# Designing a minibinder for lambda head decoration protein D

An isoleucine juts from a helix of bacteriophage lambda head decoration protein D, offering a branched, oily side chain among alanines and polar neighbors. Our starting design, a 70-residue minibinder, surrounds it with two helices and an N-terminal loop.

Target sequence: MTTINTSRTTRPFNLDVGKTRKANAKVTTNTAYKIGDLLSVSAANVLTHAADASTWSVICGATLTAAEATIAAANNTEIPIYIEGIYSVESVSISGTALATNQYAAARAQATKNKIELAKV

Starting binder: PNFNPFGNMADWSDARIDRMVEKSLRAFVRAAAGSGATGPATPAEIEEVRREVLEDLLRWRRRDRRAAAQ

In silico complex, binder last:
């Protein structure tokens, strides 16, 4: 059993709960979303998956299957996103796949453009 | 997270389920038709999405009905 302030790997996502800021945005049909996915936001406030570690602005705050996203889009139901705060770089993903270590630098650089910090734990 | 945009679905009839399936499919077909990346939905894709949406709606209703019986 580990003690308080254990390995950084036991706190994988939100590293400072008091500093997070959330918003809401729409989803695309037939597209799965997972908490921690790096997302772009269109001019219509619709979330799309980042093409790479350098092309995102927000972090996904809900997990939806593709069918759930289709239902949500049909009903104009928005999901939470993180727009500000400090998060573990090990806990974010592109289209459900965690970043490779060689993507960390690009993801961390992009985060600073968006009031987000991705910290290595 | 428990994502259910409808609140409690225990009293949803089969007809209401079917209407929501069709509404969801129209949204999918419209979005696919407007996408430069994917193009229009094929009949096979439409039927796959129909099945997946139906299964999720029925699962949510069943869960709500179990909770209402407790």
């Amino acid at each position: 059993m580990t003690t308080i302030n254990t390995s950084r790997t036991t706190r994988p996502f939100n590293l400072d709960v008091g500093k997070t800021r959330k918003a809401n945005a729409k989803v695309t049909t037939n597209t799965a979303y997972k908490i921690g996915d790096l997302l772009s936001v269109s001019a219509a406030n619709v979330l799309t998956h980042a093409a790479d570690a350098s092309t995102w602005s927000v972090i996904c705050g809900a997990t939806l299957t593709a069918a759930e996203a289709t239902i949500a889009a049909a009903n104009n139901t928005e999901i939470p996103i993180y727009i500000e705060g400090i998060y573990s770089v090990e806990s974010v993903s592109i289209s459900g796949t965690a970043l490779a270590t060689n993507q960390y630098a690009a993801a961390r650089a992009q985060a600073t453009k968006n009031k987000i910090e991705l910290a290595k734990v | 997270p428990n994502f259910n945009p409808f609140g409690n679905m225990a009293d949803w009839s089969d007809a209401r389920i079917d209407r929501m399936v069709e509404k969801s499919l129209r949204a999918f077909v419209r979005a696919a038709a407007g996408s430069g990346a994917t193009g229009p939905a094929t009949p096979a894709e439409i039927e796959e999405v129909r099945r997946e949406v139906l299964e999720d709606l029925l699962r949510w209703r069943r869960r709500d009905r179990r909770a209402a019986a407790q």

None of these binders has been made or assayed, so every structure and outcome here is a computed prediction.

That isoleucine is the target's I71. Its helix also carries E68, A74 and N75, and is flanked by loops containing T29, T63 and T77. Each variant makes one mutation in the current lead, the top-ranked design so far, and is compared with it.

## The binder's N-terminal loop

What happens with P1→S, which replaces a binder proline that just grazes the target's T63?

Prediction: The variant ranks lower. It has no reliably modelled position on the target, so contacts cannot tell us why.

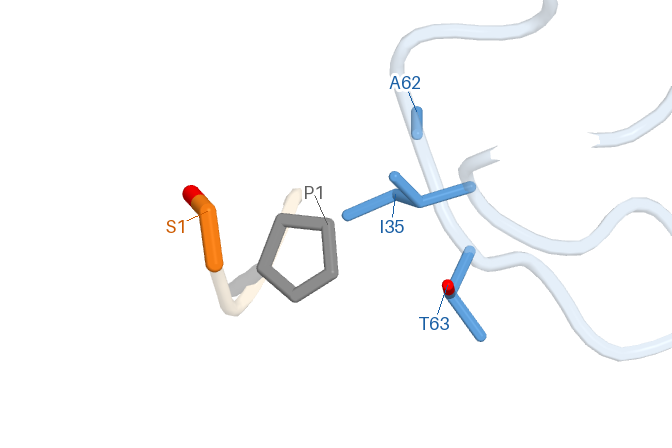
P1→S near target I35, A62 and T63, with the old side chain in gray, the new one in orange and target residues in blue. In every panel, a dashed line is a polar contact in that particular model; the text counts only contacts that most of the models share.

The binder's F6 rests against target I71 and N75. What does adding a hydroxyl, F6→Y, do?

Prediction: The mutation is predicted to impair binding. The docking becomes uncertain; one possibility is that the hydroxyl would be buried without a hydrogen-bond partner.

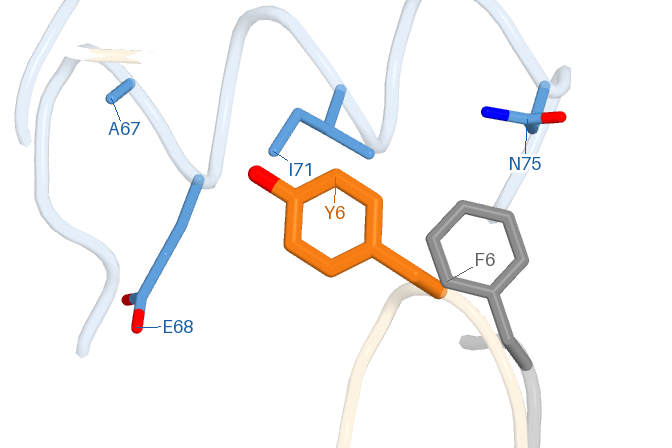
F6→Y, overlaid on the earlier design's pose, with target A67, E68, I71 and N75.

## The faces of the two binder helices

On helix 1, F28 lies against the target's T29 and N30. How does F28→H fare?

Prediction: Histidine is computed to be unfavorable. No dependable complex emerges, but a smaller, more polar ring may cover this loop less well.

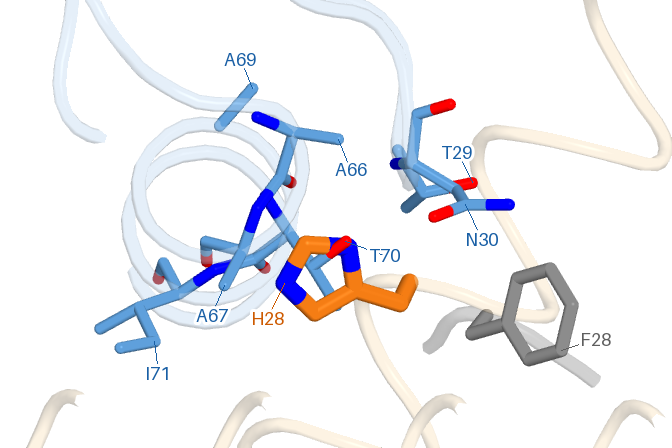
F28→H, placed on the earlier design's pose, near target T29, N30, A67 and T70.

What about A27→Y, which puts an aromatic ring where a binder methyl group meets the target's A74?

Prediction: This is predicted to be damaging. The binder's placement is unresolved, though two facing alanines suggest a gap too narrow for tyrosine.

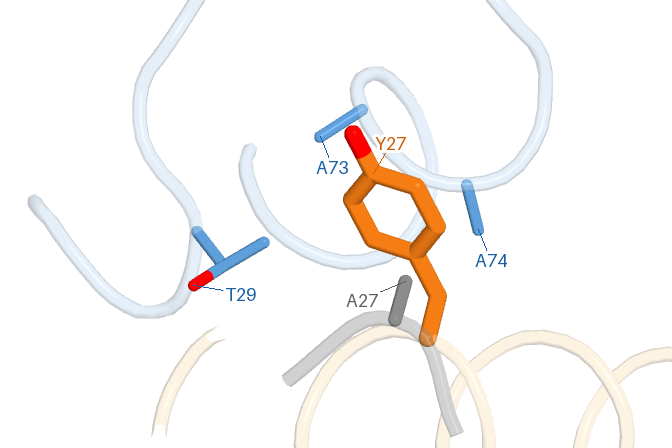
A27→Y beside target T29, A73 and A74.

On helix 2, L57 touches the target's I71. How does the larger side chain of L57→W compare?

Prediction: Tryptophan ranks lower than leucine. There is no trustworthy pose to inspect, but its double ring may be hard to fit beside I71.

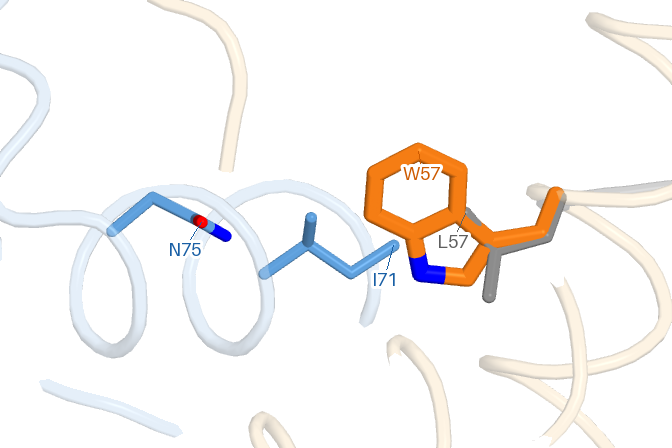
L57→W, superimposed on the earlier design's pose, with target I71 and N75.

The binder's R59 forms a salt bridge with target E68. What follows from R59→G?

Prediction: The swap is predicted to diminish binding, and the complex is poorly defined. Glycine removes the charge and also tends to loosen helices, so either effect could be responsible.

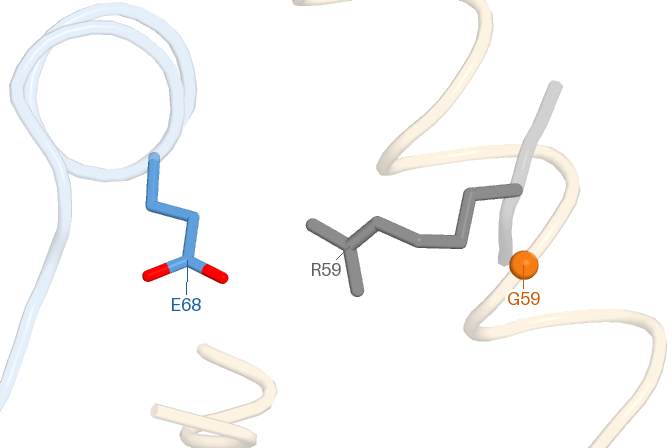
R59→G opposite target E68.

The binder's small S24 sits against target I71. What is the effect of S24→N?

Prediction: Asparagine is computed to be unfavorable. With no clear docking to go on, a reasonable guess is that its larger polar group crowds the isoleucine.

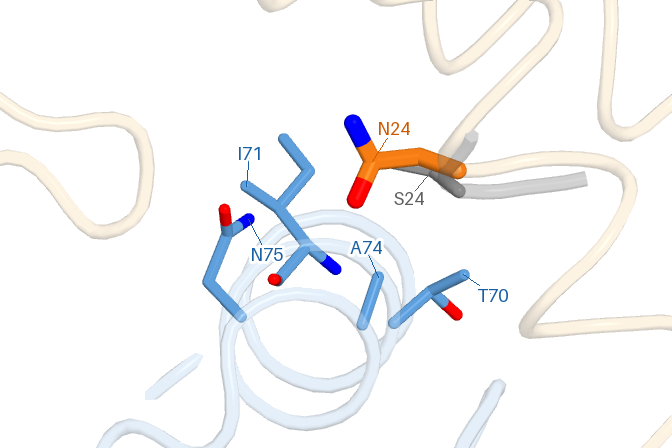
S24→N, mapped onto the earlier design's pose, with target T70, I71, A74 and N75.

On helix 2, V53 nestles among target A67, T70 and I71. What does one more carbon, V53→L, do?

Prediction: It is predicted to impair binding. The model settles on no convincing arrangement, perhaps because leucine reaches too far for this spot. The starting design remains the current lead.

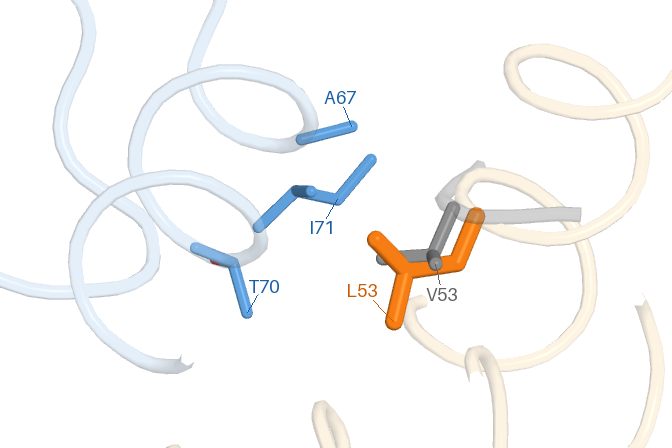
V53→L, overlaid on the earlier design's pose, among target A67, T70 and I71.

## Along the target's loops

On helix 1, A31 touches the target's T29. How does A31→E fare?

Prediction: The variant ranks far higher and becomes the current lead. E31 lies against target T28 and T29 and hydrogen-bonds to both the backbone and side chain of T29. A carboxylate can accept bonds that alanine cannot, which probably anchors helix 1 to this polar loop.

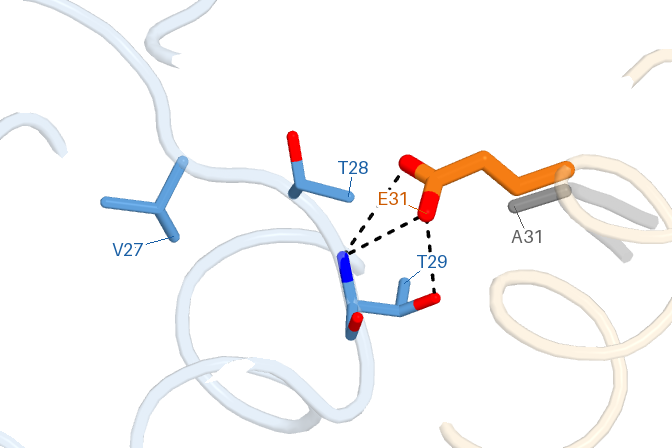
A31→E beside target V27, T28 and T29.

With E31 in place, what does P1→S do to a binder whose proline only brushes target T63?

Prediction: This time serine is predicted to be advantageous, and it is carried forward. S1 hydrogen-bonds to the target's T63 backbone and to E68. Since the same mutation ranks lower in the starting design, these bonds may pay off only once E31 holds the binder in position.

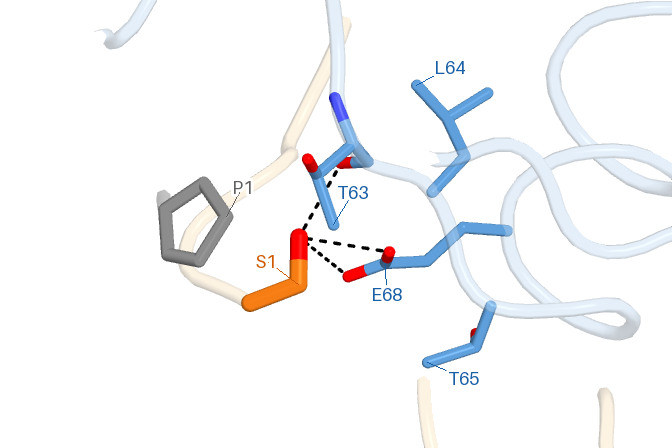
P1→S with target T63, L64, T65 and E68.

The binder's P5 leans on target T77. What comes of P5→A?

Prediction: Alanine is predicted to be tolerated, with about the same ranking, and the current lead keeps P5. A5 scarcely reaches T77, suggesting that this contact contributes little.

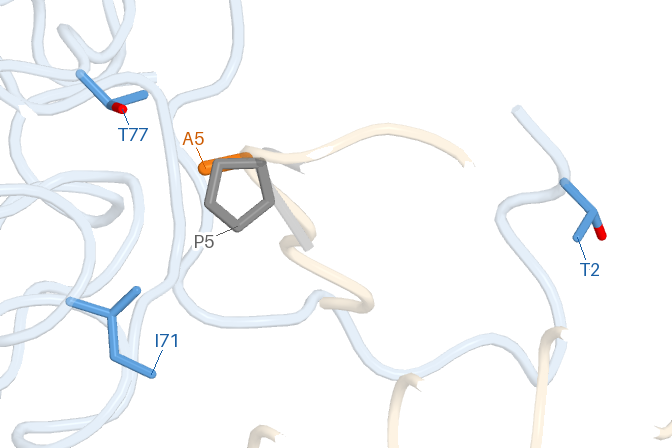
P5→A near target T2, I71 and T77.

## Across the target's helix

Back on helix 1, A27 still faces the target's A74. How does A27→W compare with the current lead?

Prediction: It ranks far lower, and no credible pose is found. Tyrosine and tryptophan both lose to alanine here, which points to a shortage of room.

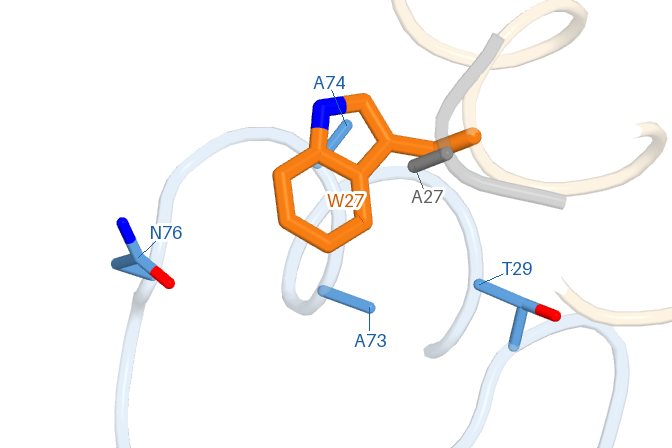
A27→W with target T29, A73, A74 and N76.

The binder's D56 lies near target E68, and both are negatively charged. What does D56→T do?

Prediction: Threonine is predicted to boost binding and joins the current lead. T56 settles against target I71, and the binder's S24 regains the I71 contact it has in the starting design. Relief of charge repulsion and added cover for the isoleucine probably both help.

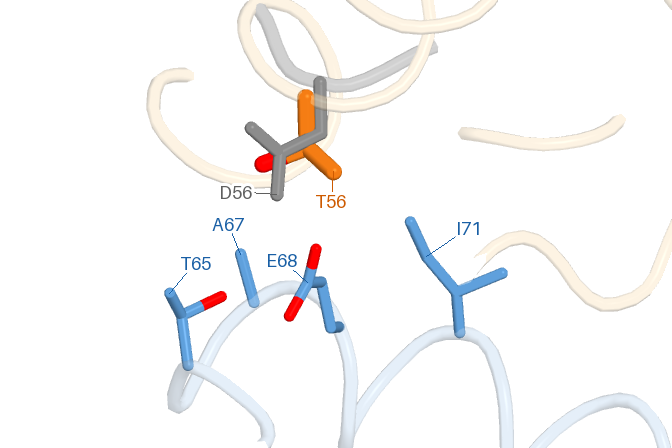
D56→T among target T65, A67, E68 and I71.

What if the binder leucine resting on target I71 becomes a single aromatic ring, L57→F?

Prediction: The ranking hardly moves, so L57 stays. F57 also contacts I71, while the binder's M20 loses touch with target N75. Phenylalanine may fit more easily than tryptophan, although the two are tried in different leads.

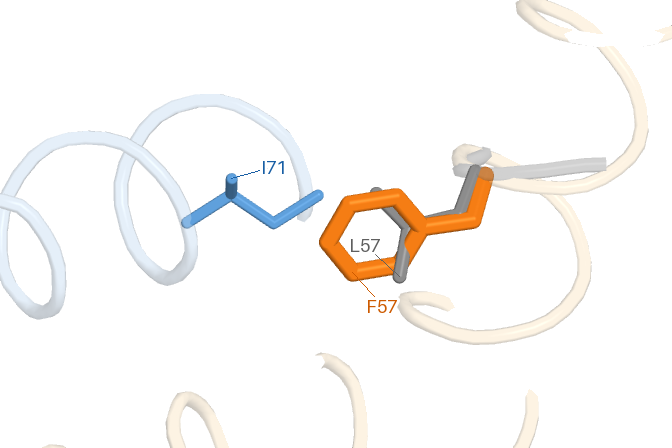
L57→F against target I71.

## From the T29 loop to the center

The binder's E31 touches target T28 and T29 and hydrogen-bonds to the latter. What happens when it is shortened, E31→D?

Prediction: Aspartate is predicted to be tolerated without a gain, and E31 is retained. D31 gives up T28 but still touches T29 and bonds to its backbone and side chain. Those bonds seem to matter more than length.

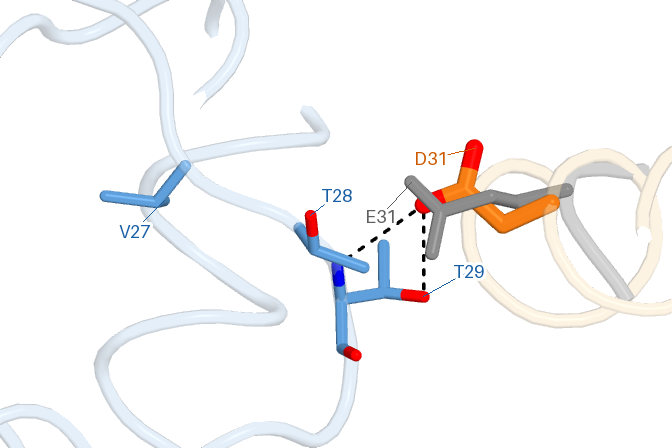
E31→D beside target V27, T28 and T29.

How does V53→F fare, where the binder's valine meets target A67, T70 and I71?

Prediction: The mutation is computed to be strongly unfavorable and is dropped. F53 touches the same residues, but the binder's loop shifts: F3 trades target E68 and A72 for A62, I79 and P80, and P5 leaves target T77. Together with the leucine result, this suggests that extra bulk here disturbs how the whole binder sits.

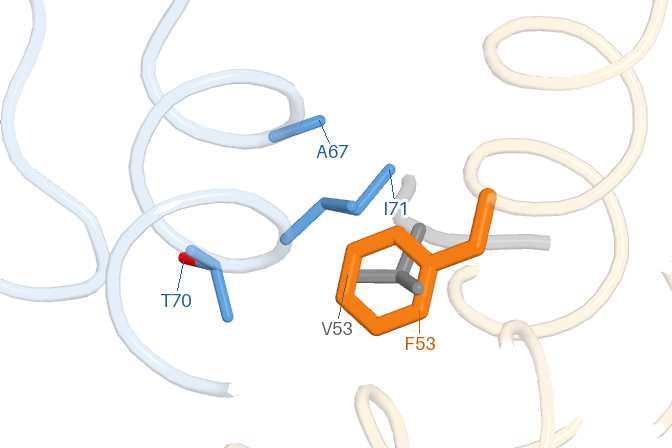
V53→F among target A67, T70 and I71.

## Around the target's E68

The binder's F3 lies across target L64, E68 and A72. What does the polar replacement F3→N do?

Prediction: The variant ranks about level, and F3 stays. N3 touches target L64 and E68 and hydrogen-bonds to E68 and the T63 backbone, while the binder's S1 loses its bonds to those same partners. The bonds appear to change hands with no net benefit.

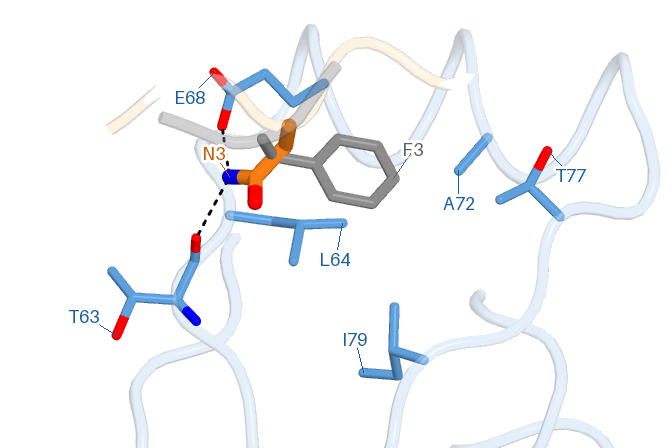
F3→N with target T63, L64, E68 and A72.

What about R59→M, which swaps the binder's salt-bridge partner for target E68 with an uncharged side chain?

Prediction: Binding is predicted to be essentially unchanged, and the current lead keeps R59. M59 makes no lasting contact with the target, so the bridge looks dispensable here. Glycine's poorer showing may reflect a loosened helix, or a starting design more reliant on the bridge.

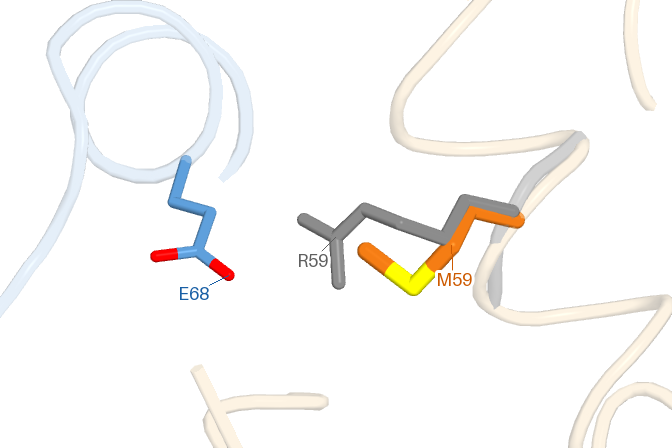
R59→M opposite target E68.

## The whole interface

The best design overall combines P1→S, A31→E and D56→T. It ranks far higher than the start, and its interface is predicted with confidence.

Final binder: SNFNPFGNMADWSDARIDRMVEKSLRAFVREAAGSGATGPATPAEIEEVRREVLETLLRWRRRDRRAAAQ

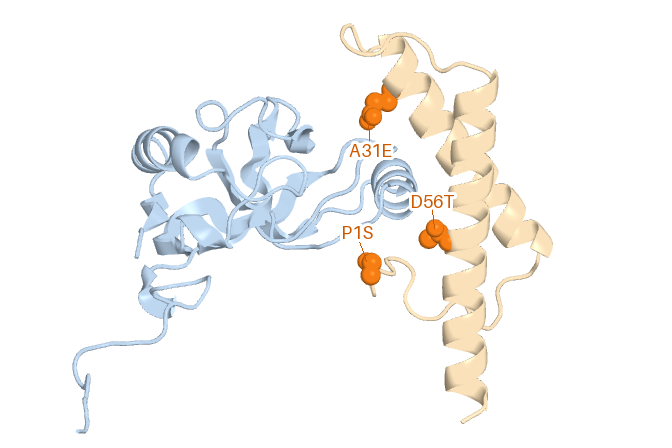
The final complex, with the target in pale blue, the binder in pale orange and side chains that differ from the start as orange spheres.

What does this target want from a binder? The predictions favor a snug, mostly nonpolar collar around its I71, supplied by binder F6, S24, V53, T56, L57 and W60. Within that collar they prefer serine to asparagine at 24, valine to larger side chains at 53, and neutral threonine at 56 to an acid beside target E68. Position 57 accepts leucine or phenylalanine.

At the edges, they favor hydrogen bonds to the target's loops. The largest predicted gain comes from a carboxylate at binder position 31 engaging target T29, where glutamate and aspartate serve about equally. With E31 present, serine at position 1 adds a hold on target T63 and E68. Binder positions 3, 5 and 59 look more forgiving, accepting asparagine, alanine and methionine respectively.

The predictions argue most strongly against bulk at binder positions 27 and 53. On evidence from the starting design alone, they also favor keeping phenylalanine at 6 and 28, and avoiding tryptophan at 57 and glycine at 59.